Notes on a 93-residue minibinder for a Pseudonocardia tautomerase family protein

This site asks a binder to satisfy two kinds of chemistry at once. Greasy and aromatic side chains lie beside arginines and glutamates, and between them run loops rich in glycine and proline, where much of what is on offer is bare backbone. A binder needs nonpolar surface for the first, matched charge for the second, and small polar groups that can reach the third. The target is a tautomerase family protein from Pseudonocardia, and the sequence may be one domain of it. All structures and rankings here are computed estimates, not measurements, and whether any design really binds is unknown.

Target sequence: MPFYQCTTQAGLLTDGQKADLAREITRIHCAATGAPESFVTVSYHEVSPADLYVAGEPSSASRITGLIRAGRPESVTLELLTGISHAWTTVTGRPESDIACFLQEIDARHVMEGGRVLPRPGEEQRWLAHQN

Starting binder: VDYELSEPFRRALQRVFQRAGRLYNRTRDWEAAWALLRRALSELLRSADAGAGDDDGFTPSDRDYLRSLFRYLFDDGEEDEETFERLMRLFNF

Predicted starting complex, target first:
Amino acid sequence: MPFYQCTTQAGLLTDGQKADLAREITRIHCAATGAPESFVTVSYHEVSPADLYVAGEPSSASRITGLIRAGRPESVTLELLTGISHAWTTVTGRPESDIACFLQEIDARHVMEGGRVLPRPGEEQRWLAHQN
Amino acid sequence: VDYELSEPFRRALQRVFQRAGRLYNRTRDWEAAWALLRRALSELLRSADAGAGDDDGFTPSDRDYLRSLFRYLFDDGEEDEETFERLMRLFNF
């Protein structure tokens, strides 16, 4: 379920850096949450220099947004934010001032995977019994 | 059957599945992670069933869910890696 989108200037990251960062985001998410790696999606949205603004000016800043399951402890959320921000600086060699990371929590009932809406806490056994 | 789960119970259950998933992710030893899951859920179930003198904040619905889940996983289910990963998908996604 978790979906991370990295917005950055076109050409800022090499293909190798994209692969390394995607692998690190996956590792960090799974270490923090216990989720299997197969759940984690990382995508890149590259923009032209004219399409990203900070303080009303064109900027080469990067932004990482993650959609994650609602209801995780705040300590897990902090571990994700801290780890992903650090991984970005390590992989890219760029300063932390160039990156901001965001997490958006989403209710399981607002997620469909494989044609099935995900279960709320307490609905898992009924969901498993359906076996679709 | 759907259950209304209390906050304390949801947190306790989440911690159990998080521990098992973290062990699996670190070691890739699904059998060890499954054994951890079974032991931790057994301990939680024993605590819930002994609740005559203890106030753990668990409701009757929490206890019913835990008993049903334990039977589903360990009495009736297959113990294999595919099943373990599917559980981690549902409880840790």
């Amino acid at each position: 379920m978790p979906f991370y989108q990295c917005t950055t200037q076109a050409g800022l990251l090499t293909d190798g850096q994209k692969a390394d960062l995607a692998r690190e985001i996956t590792r960090i998410h799974c270490a923090a949450t216990g989720a299997p790696e197969s759940f984690v999606t990382v995508s890149y949205h590259e923009v032209s220099p004219a399409d990203l603004y900070v303080a009303g000016e064109p900027s080469s800043a990067s932004r990482i947004t993650g959609l994650i399951r609602a209801g995780r402890p705040e300590s897990v959320t902090l571990e994700l934010l801290t780890g992903i921000s650090h991984a970005w600086t390590t992989v890219t060699g760029r300063p932390e001032s160039d990156i901001a990371c965001f997490l958006q929590e989403i209710d399981a009932r607002h997620v469909m995977e494989g044609g099935r809406v995900l279960p709320r806490p307490g609905e898992e056994q009924r969901w498993l019994a359906h076996q679709n | 059957v759907d259950y209304e789960l209390s906050e304390p119970f949801r947190r306790a259950l989440q911690r159990v599945f998080q521990r098992a998933g973290r062990l699996y992710n670190r070691t890739r030893d699904w059998e060890a992670a499954w054994a951890l899951l079974r032991r931790a859920l057994s301990e939680l179930l024993r605590s819930a069933d002994a609740g005559a003198g203890d106030d753990d904040g668990f409701t009757p619905s929490d206890r019913d869910y835990l008993r049903s889940l334990f039977r589903y996983l360990f009495d009736d289910g297959e113990e294999d890696e595919e099943t373990f990963e599917r559980l981690m998908r549902l409880f840790n996604f």

The binder is mostly helices, numbered 1 to 4 below, joined and capped by loops. Each variant is compared with the incumbent, the best design so far. The first incumbent is the starting binder, whose placement on the target is not predicted reliably enough to read contacts from.

Variant 1: Q to Y at position 14, in helix 1 of the binder. Predicted binding is unchanged, and the incumbent stays. The change trades a polar amide for a larger aromatic ring with a hydroxyl. Neither version has a trustworthy placement, so there are no contacts to explain the result.

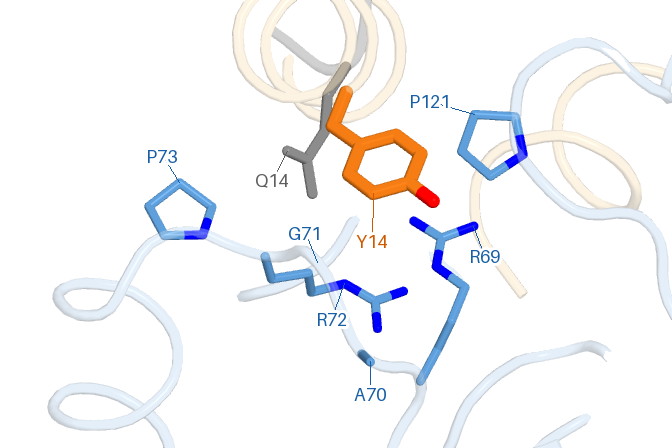
Close-up of Q to Y at position 14, with the old side chain gray, the new one orange and the target's R69, A70, G71, R72, P73 and P121 blue. In every panel, a dashed line is a polar contact in that particular model; the text counts only contacts that most of the models share.

Variant 2: R to Y at position 22, also in helix 1. It ranks level with the incumbent and is not carried forward. The new Y22 is modelled against the target's A31, T33 and G34, with a side-chain H-bond to the backbone of A32. The old contacts of R22 are unknown, so nothing shows whether this is a gain. A neutral ring can evidently be modelled here at no predicted cost.

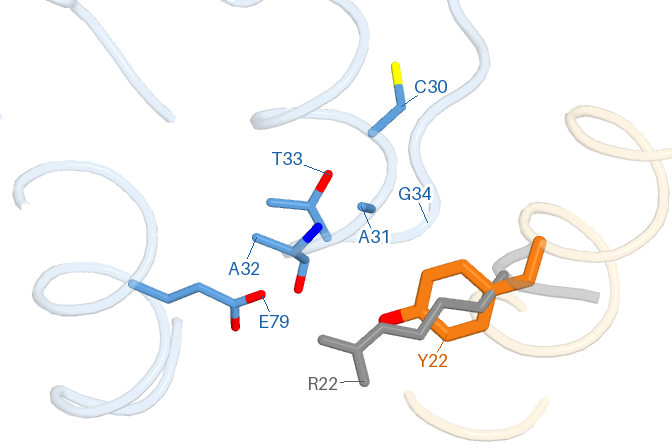
Close-up of R to Y at position 22, with the target's C30, A31, A32, T33, G34 and E79.

Variant 3: N to T at position 92, in the loop at the binder's C-terminal end. The ranking does not move, so N92 stays. T92 is modelled against G34 and A35 of the target, and its backbone H-bonds to R72. Threonine is small and polar, as asparagine is, which may be why the swap is neutral, though the old contacts cannot be read.

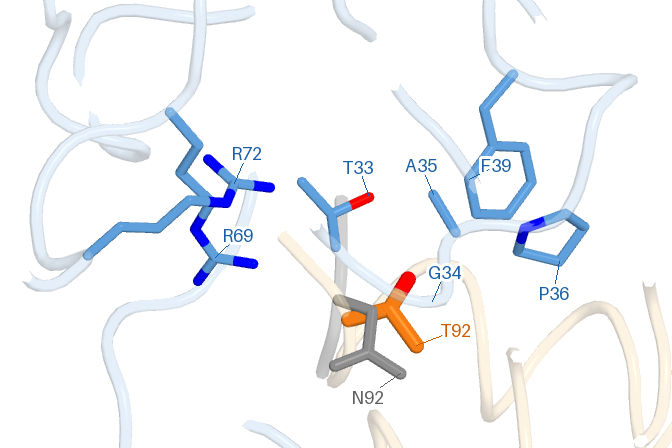
Close-up of N to T at position 92, with the target's T33, G34, A35, P36, F39, R69 and R72.

Variant 4: D to T at position 2, in the N-terminal loop. This one is expected neither to help nor to hurt, and D2 is kept. The change removes a negative charge and leaves a small polar side chain. Without a reliable placement before or after, the model cannot say what that charge was doing.

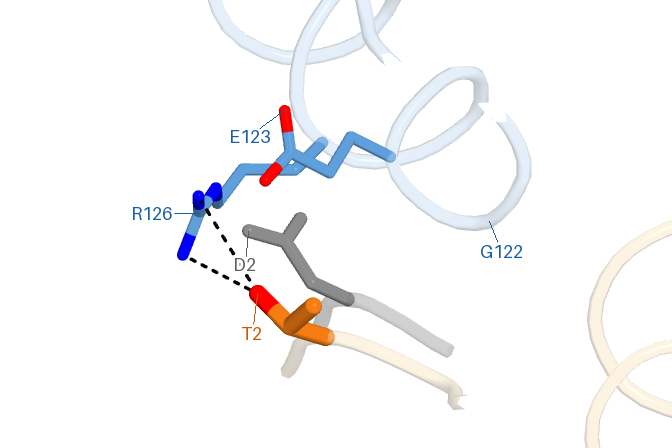
Close-up of D to T at position 2, with the target's G122, E123 and R126.

Variant 5: L to E at position 90, in helix 4. Predicted binding is reduced, and the incumbent stays. A greasy side chain becomes a negatively charged one. No contacts are available for either version, but an inference from charge is that an acid is poorly suited to a site that offers nonpolar surface and glutamates of its own.

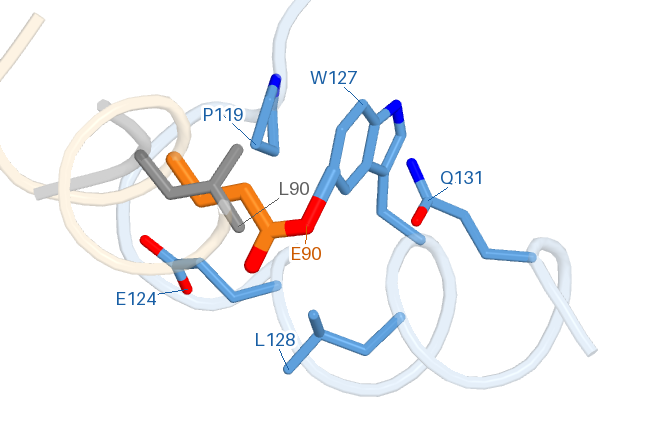
Close-up of L to E at position 90, with the target's P119, E124, W127, L128 and Q131.

Variant 6: R to G at position 28, in the loop after helix 1. Predicted binding is unchanged, and R28 remains. The change deletes a long, positively charged side chain entirely. Contacts are again unreadable on both sides, so the result says little about whether that charge meets a partner.

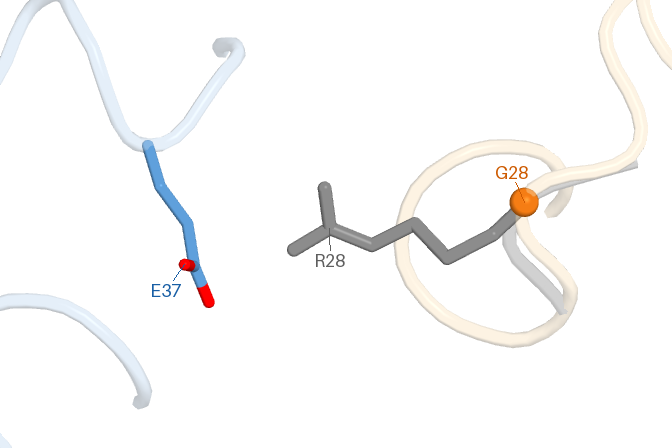
Close-up of R to G at position 28, with the target's E37.

Variant 7: F to W at position 93, the binder's last residue, in the C-terminal loop. It ranks better and becomes the new incumbent. W93 is modelled against M1, F39, R69, A108, V111 and L118 of the target, a largely nonpolar set. The contacts of F93 are unknown, but a likely reason is that tryptophan's larger aromatic surface covers more of this patch.

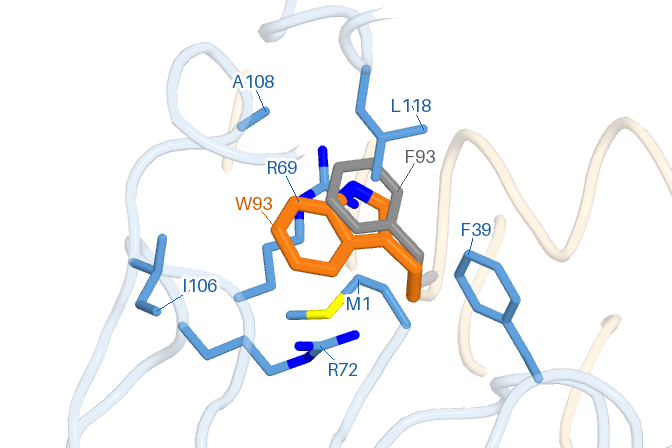
Close-up of F to W at position 93, with the target's M1, F39, R69, R72, I106, A108 and L118.

Variant 8: R to Y at position 11, in helix 1, and R to L at position 86, in helix 4. Together they are expected to help, and both are carried forward. R11 had no steady contact, while Y11 rests on the target's P73. R86 was only marginally near L128 and Q131, while L86 sits firmly against L128. W93 loses its contact with F39. Replacing two idle charges with nonpolar surface may explain the gain, but the pair does not show which change matters.

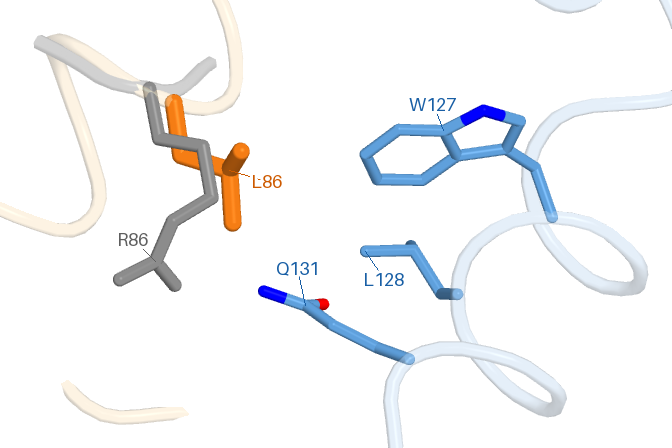
Close-up of R to L at position 86, with the target's W127, L128 and Q131.

Variant 9: G to N at position 21 and N to Y at position 25, both in helix 1. Predicted binding is sharply reduced, and neither is kept. N21 gains a side-chain H-bond to the backbone of G34 and contact with P36. N25 had side-chain H-bonds to the backbone of G34 and A35; Y25 instead H-bonds to E37 and lies against it. Elsewhere, M88 loses F39, the backbone of L90 loses its H-bond to R69, and the side chain of N92 loses the backbone of T33. The added bulk may disturb the fit, though the two changes cannot be separated.

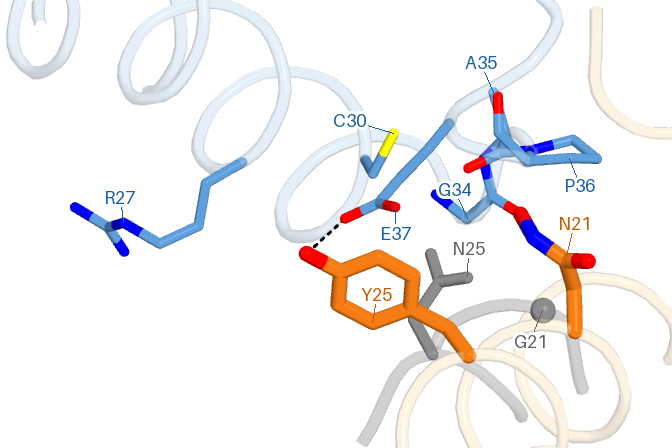
Close-up of N to Y at position 25 and G to N at position 21, with the target's R27, C30, G34, A35, P36 and E37.

Variant 10: N to Y at position 92, in the C-terminal loop. It ranks far worse, and N92 stays. In the incumbent, the N92 side chain H-bonds to the backbone of T33 and to R72, and its own backbone also H-bonds to R72. With Y92 the model no longer gives a reliable placement. The likeliest inference is size: a bulky ring cannot take the place of a compact amide here.

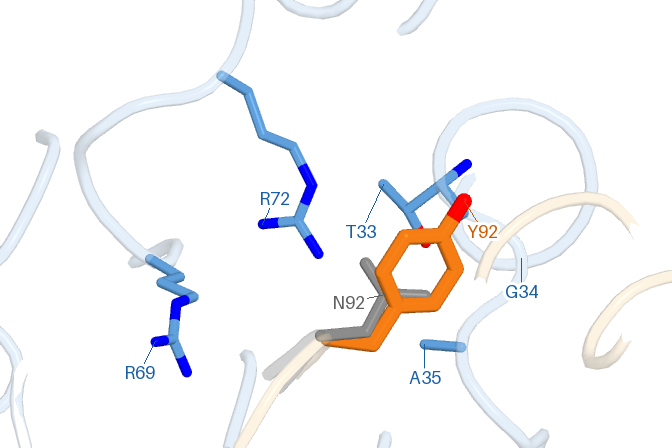
Close-up of N to Y at position 92, with the target's T33, G34, A35, R69 and R72.

Variant 11: D to L at position 2, in the N-terminal loop. This change is expected to hurt, and D2 is retained. D2 forms a salt bridge with the target's R126, even though E123, of like charge, is close by. L2 still touches E123 and R126 but cannot pair with the arginine's charge, which probably accounts for the loss. Y3 also loses a backbone-to-backbone H-bond with G122, and N25 its side-chain H-bond to the backbone of G34.

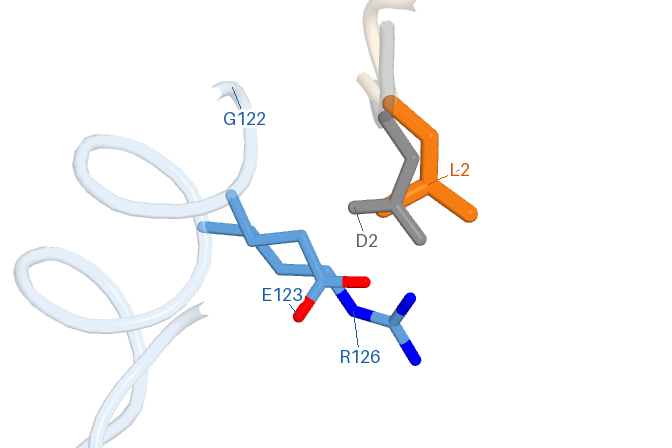
Close-up of D to L at position 2, with the target's G122, E123 and R126.

Variant 12: L to E at position 5, in the N-terminal loop, and L to Y at position 69, in helix 3. The pair ranks worse, and the incumbent stands. L5 touches P121 and G122; E5 keeps only P121. L69 was barely near Q125, while Y69 lies against E124 and Q125. R10 gains G71 and Y65 gains E124, but D2 loses its salt bridge with R126 and Y3 its H-bond with G122. Losing that salt bridge is a plausible cause, and neither change can be blamed alone.

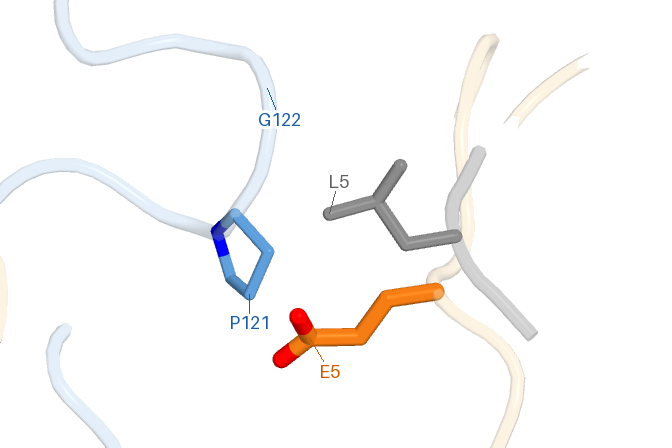
Close-up of L to E at position 5, with the target's P121 and G122.

Variant 13: Y to H at position 11, in helix 1. Predicted binding is unchanged, and Y11 stays. Y11 rests on P73, whereas H11 has only a marginal approach to G71. Since losing the proline contact costs nothing in the ranking, that contact probably contributes little.

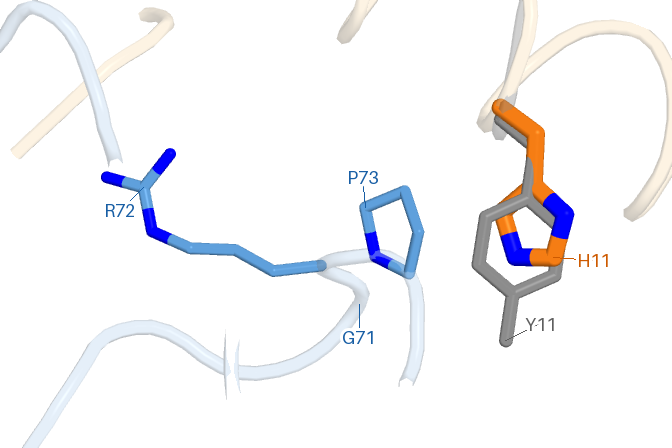
Close-up of Y to H at position 11, with the target's G71, R72 and P73.

Variant 14: Y to D at position 11, in helix 1, and N to F at position 92, in the C-terminal loop. Predicted binding is reduced, and neither is adopted. D11 still touches P73. F92 lies against A35 and keeps the backbone H-bond to R72, but the side-chain H-bonds to R72 and to the backbone of T33 are gone, as is N25's to the backbone of G34. Phenylalanine has no polar group to replace the amide, a likely contributor, though position 11 changed too.

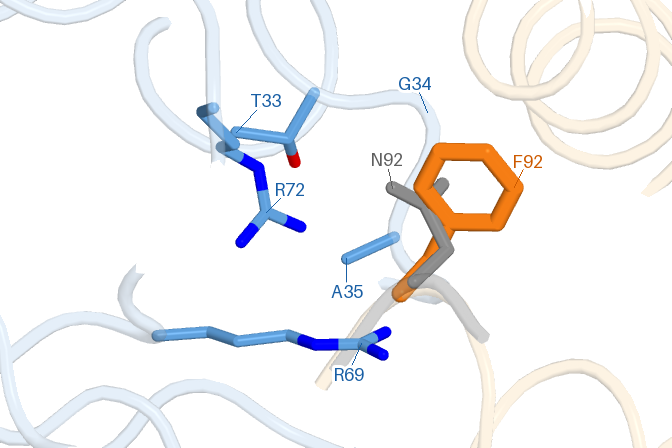
Close-up of N to F at position 92, with the target's T33, G34, A35, R69 and R72.

Variant 15: R to K at position 89 and L to A at position 90, neighbours in helix 4. The pair ranks better, and both enter the incumbent. K89 keeps the salt bridge with E113 and the contact with F39, gives up M1, and adds L118 and W127. A90 keeps W127 and L128 and adds E124, but loses P119 and the backbone H-bond to R69. Y65 and L69 gain contact with Q125, while N25 loses its H-bond to the backbone of G34. Keeping the positive charge opposite E113 is probably important; which change brings the gain is unresolved.

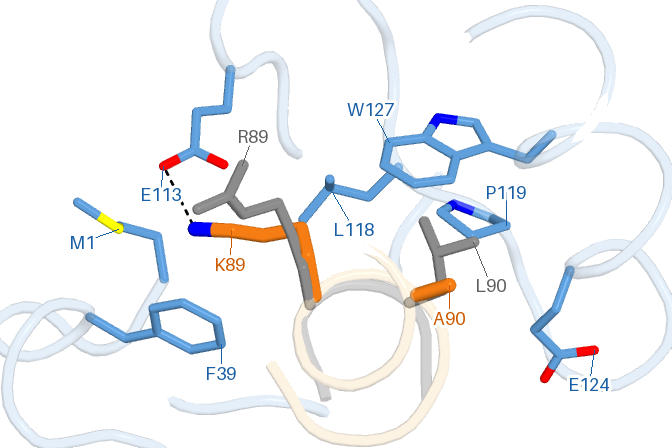
Close-up of L to A at position 90 and R to K at position 89, with the target's M1, F39, E113, L118, P119, E124 and W127.

Variant 16: S to P at position 68, in helix 3, and M to A at position 88, in helix 4. Together they are expected to hurt badly, and both are dropped. The S68 side chain H-bonds to Q125; P68 cannot, and is only marginally near it. A88 still reaches P36 and F39, as M88 does, but with less surface. Proline also tends to disrupt helices, which may add to the damage, though the pair leaves the blame undivided.

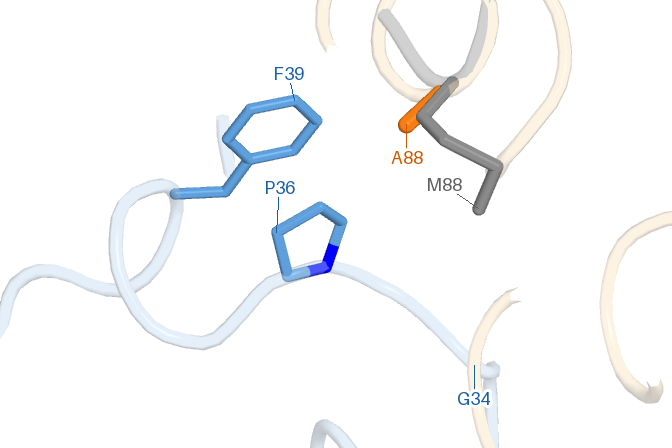
Close-up of M to A at position 88, with the target's G34, P36 and F39.

Variant 17: L to G at position 5, in the N-terminal loop, and R to H at position 10, in helix 1. Predicted binding is unchanged, and the incumbent keeps L5 and R10. G5 loses the contacts with P121 and G122, while H10 stays on P121 as R10 did. Y3 gains G122, and the Y65 side chain gains H-bonds to the backbone of E124 and Q125. These gains may offset what L5 gives up.

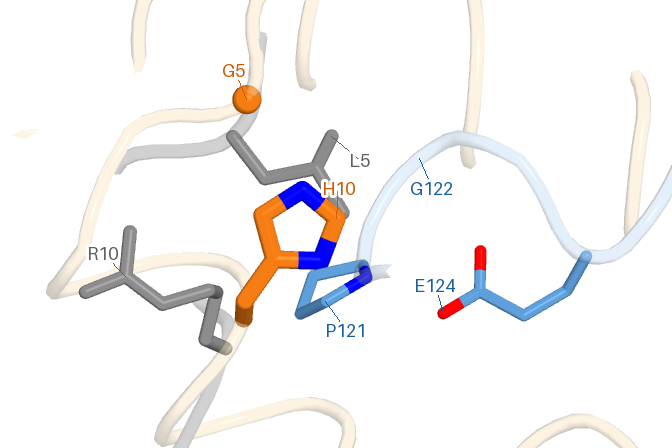
Close-up of R to H at position 10 and L to G at position 5, with the target's P121, G122 and E124.

Variant 18: Q to G at position 18, in helix 1. It ranks better and is carried forward. Q18 has a side-chain H-bond to the backbone of A32 and touches T33; G18 is barely near T33 and G34. Meanwhile R22 gains G34, N25 gains P36 and Y72 gains Q125, as Y65 and L69 lose Q125. The contacts do not clearly explain the improvement, but removing bulk may let neighbouring side chains settle closer.

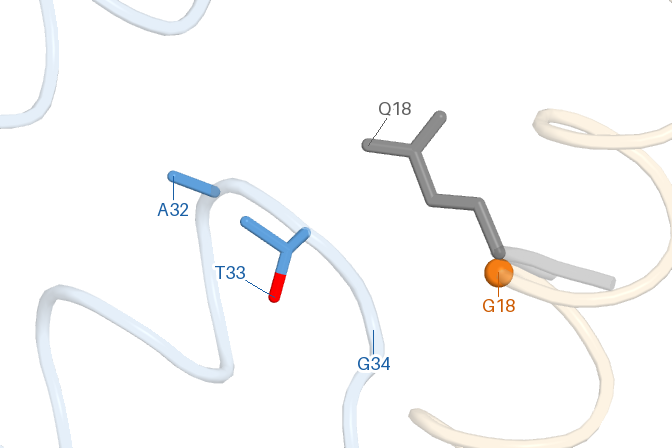
Close-up of Q to G at position 18, with the target's A32, T33 and G34.

The last incumbent is the best design overall and ranks far better than the start. It carries Y11, G18, L86, K89, A90 and W93.

Final binder: VDYELSEPFRYALQRVFGRAGRLYNRTRDWEAAWALLRRALSELLRSADAGAGDDDGFTPSDRDYLRSLFRYLFDDGEEDEETFELLMKAFNW

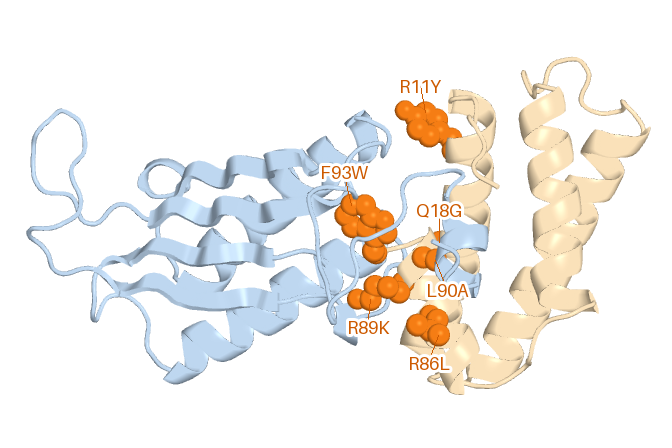
The whole final complex, with the target pale blue, the binder pale orange and the side chains that differ from the start shown as orange spheres.

What this target wants from a binder, as far as the predictions go, is a nonpolar anchor framed by well-placed polar groups. Position 93 favors a large aromatic: in the final model W93 covers M1, R69, A108, V111 and L118. Helix 4 supports it, with L86, L87, M88 and A90 supplying nonpolar contact around W127, L128, P36 and F39. Position 89 favors a positive charge facing E113, and position 90 a small or greasy neutral side chain, not an acid.

Position 92 favors a compact polar residue. N92 H-bonds to R72 and to the loop backbone; tyrosine there ranks far worse, and phenylalanine worse alongside another change. Position 2 favors an acid to pair with R126, although threonine was neutral in the unplaced start. On helix 1, R22 and N25 reach the backbone around A31 to E37, and glycine at position 18 is favored beside them. Tyrosine at position 22 was also neutral in that start, so arginine is not shown to be essential.

Positions 5 and 11 look tolerant, since glycine at 5 (with a change at 10) and histidine at 11 cost nothing, though acids at either appeared only in pairs that ranked worse. The predictions advise against bulk at position 92, and caution against adding it at 21 and 25 together, or combining proline at 68 with a trimmed side chain at 88.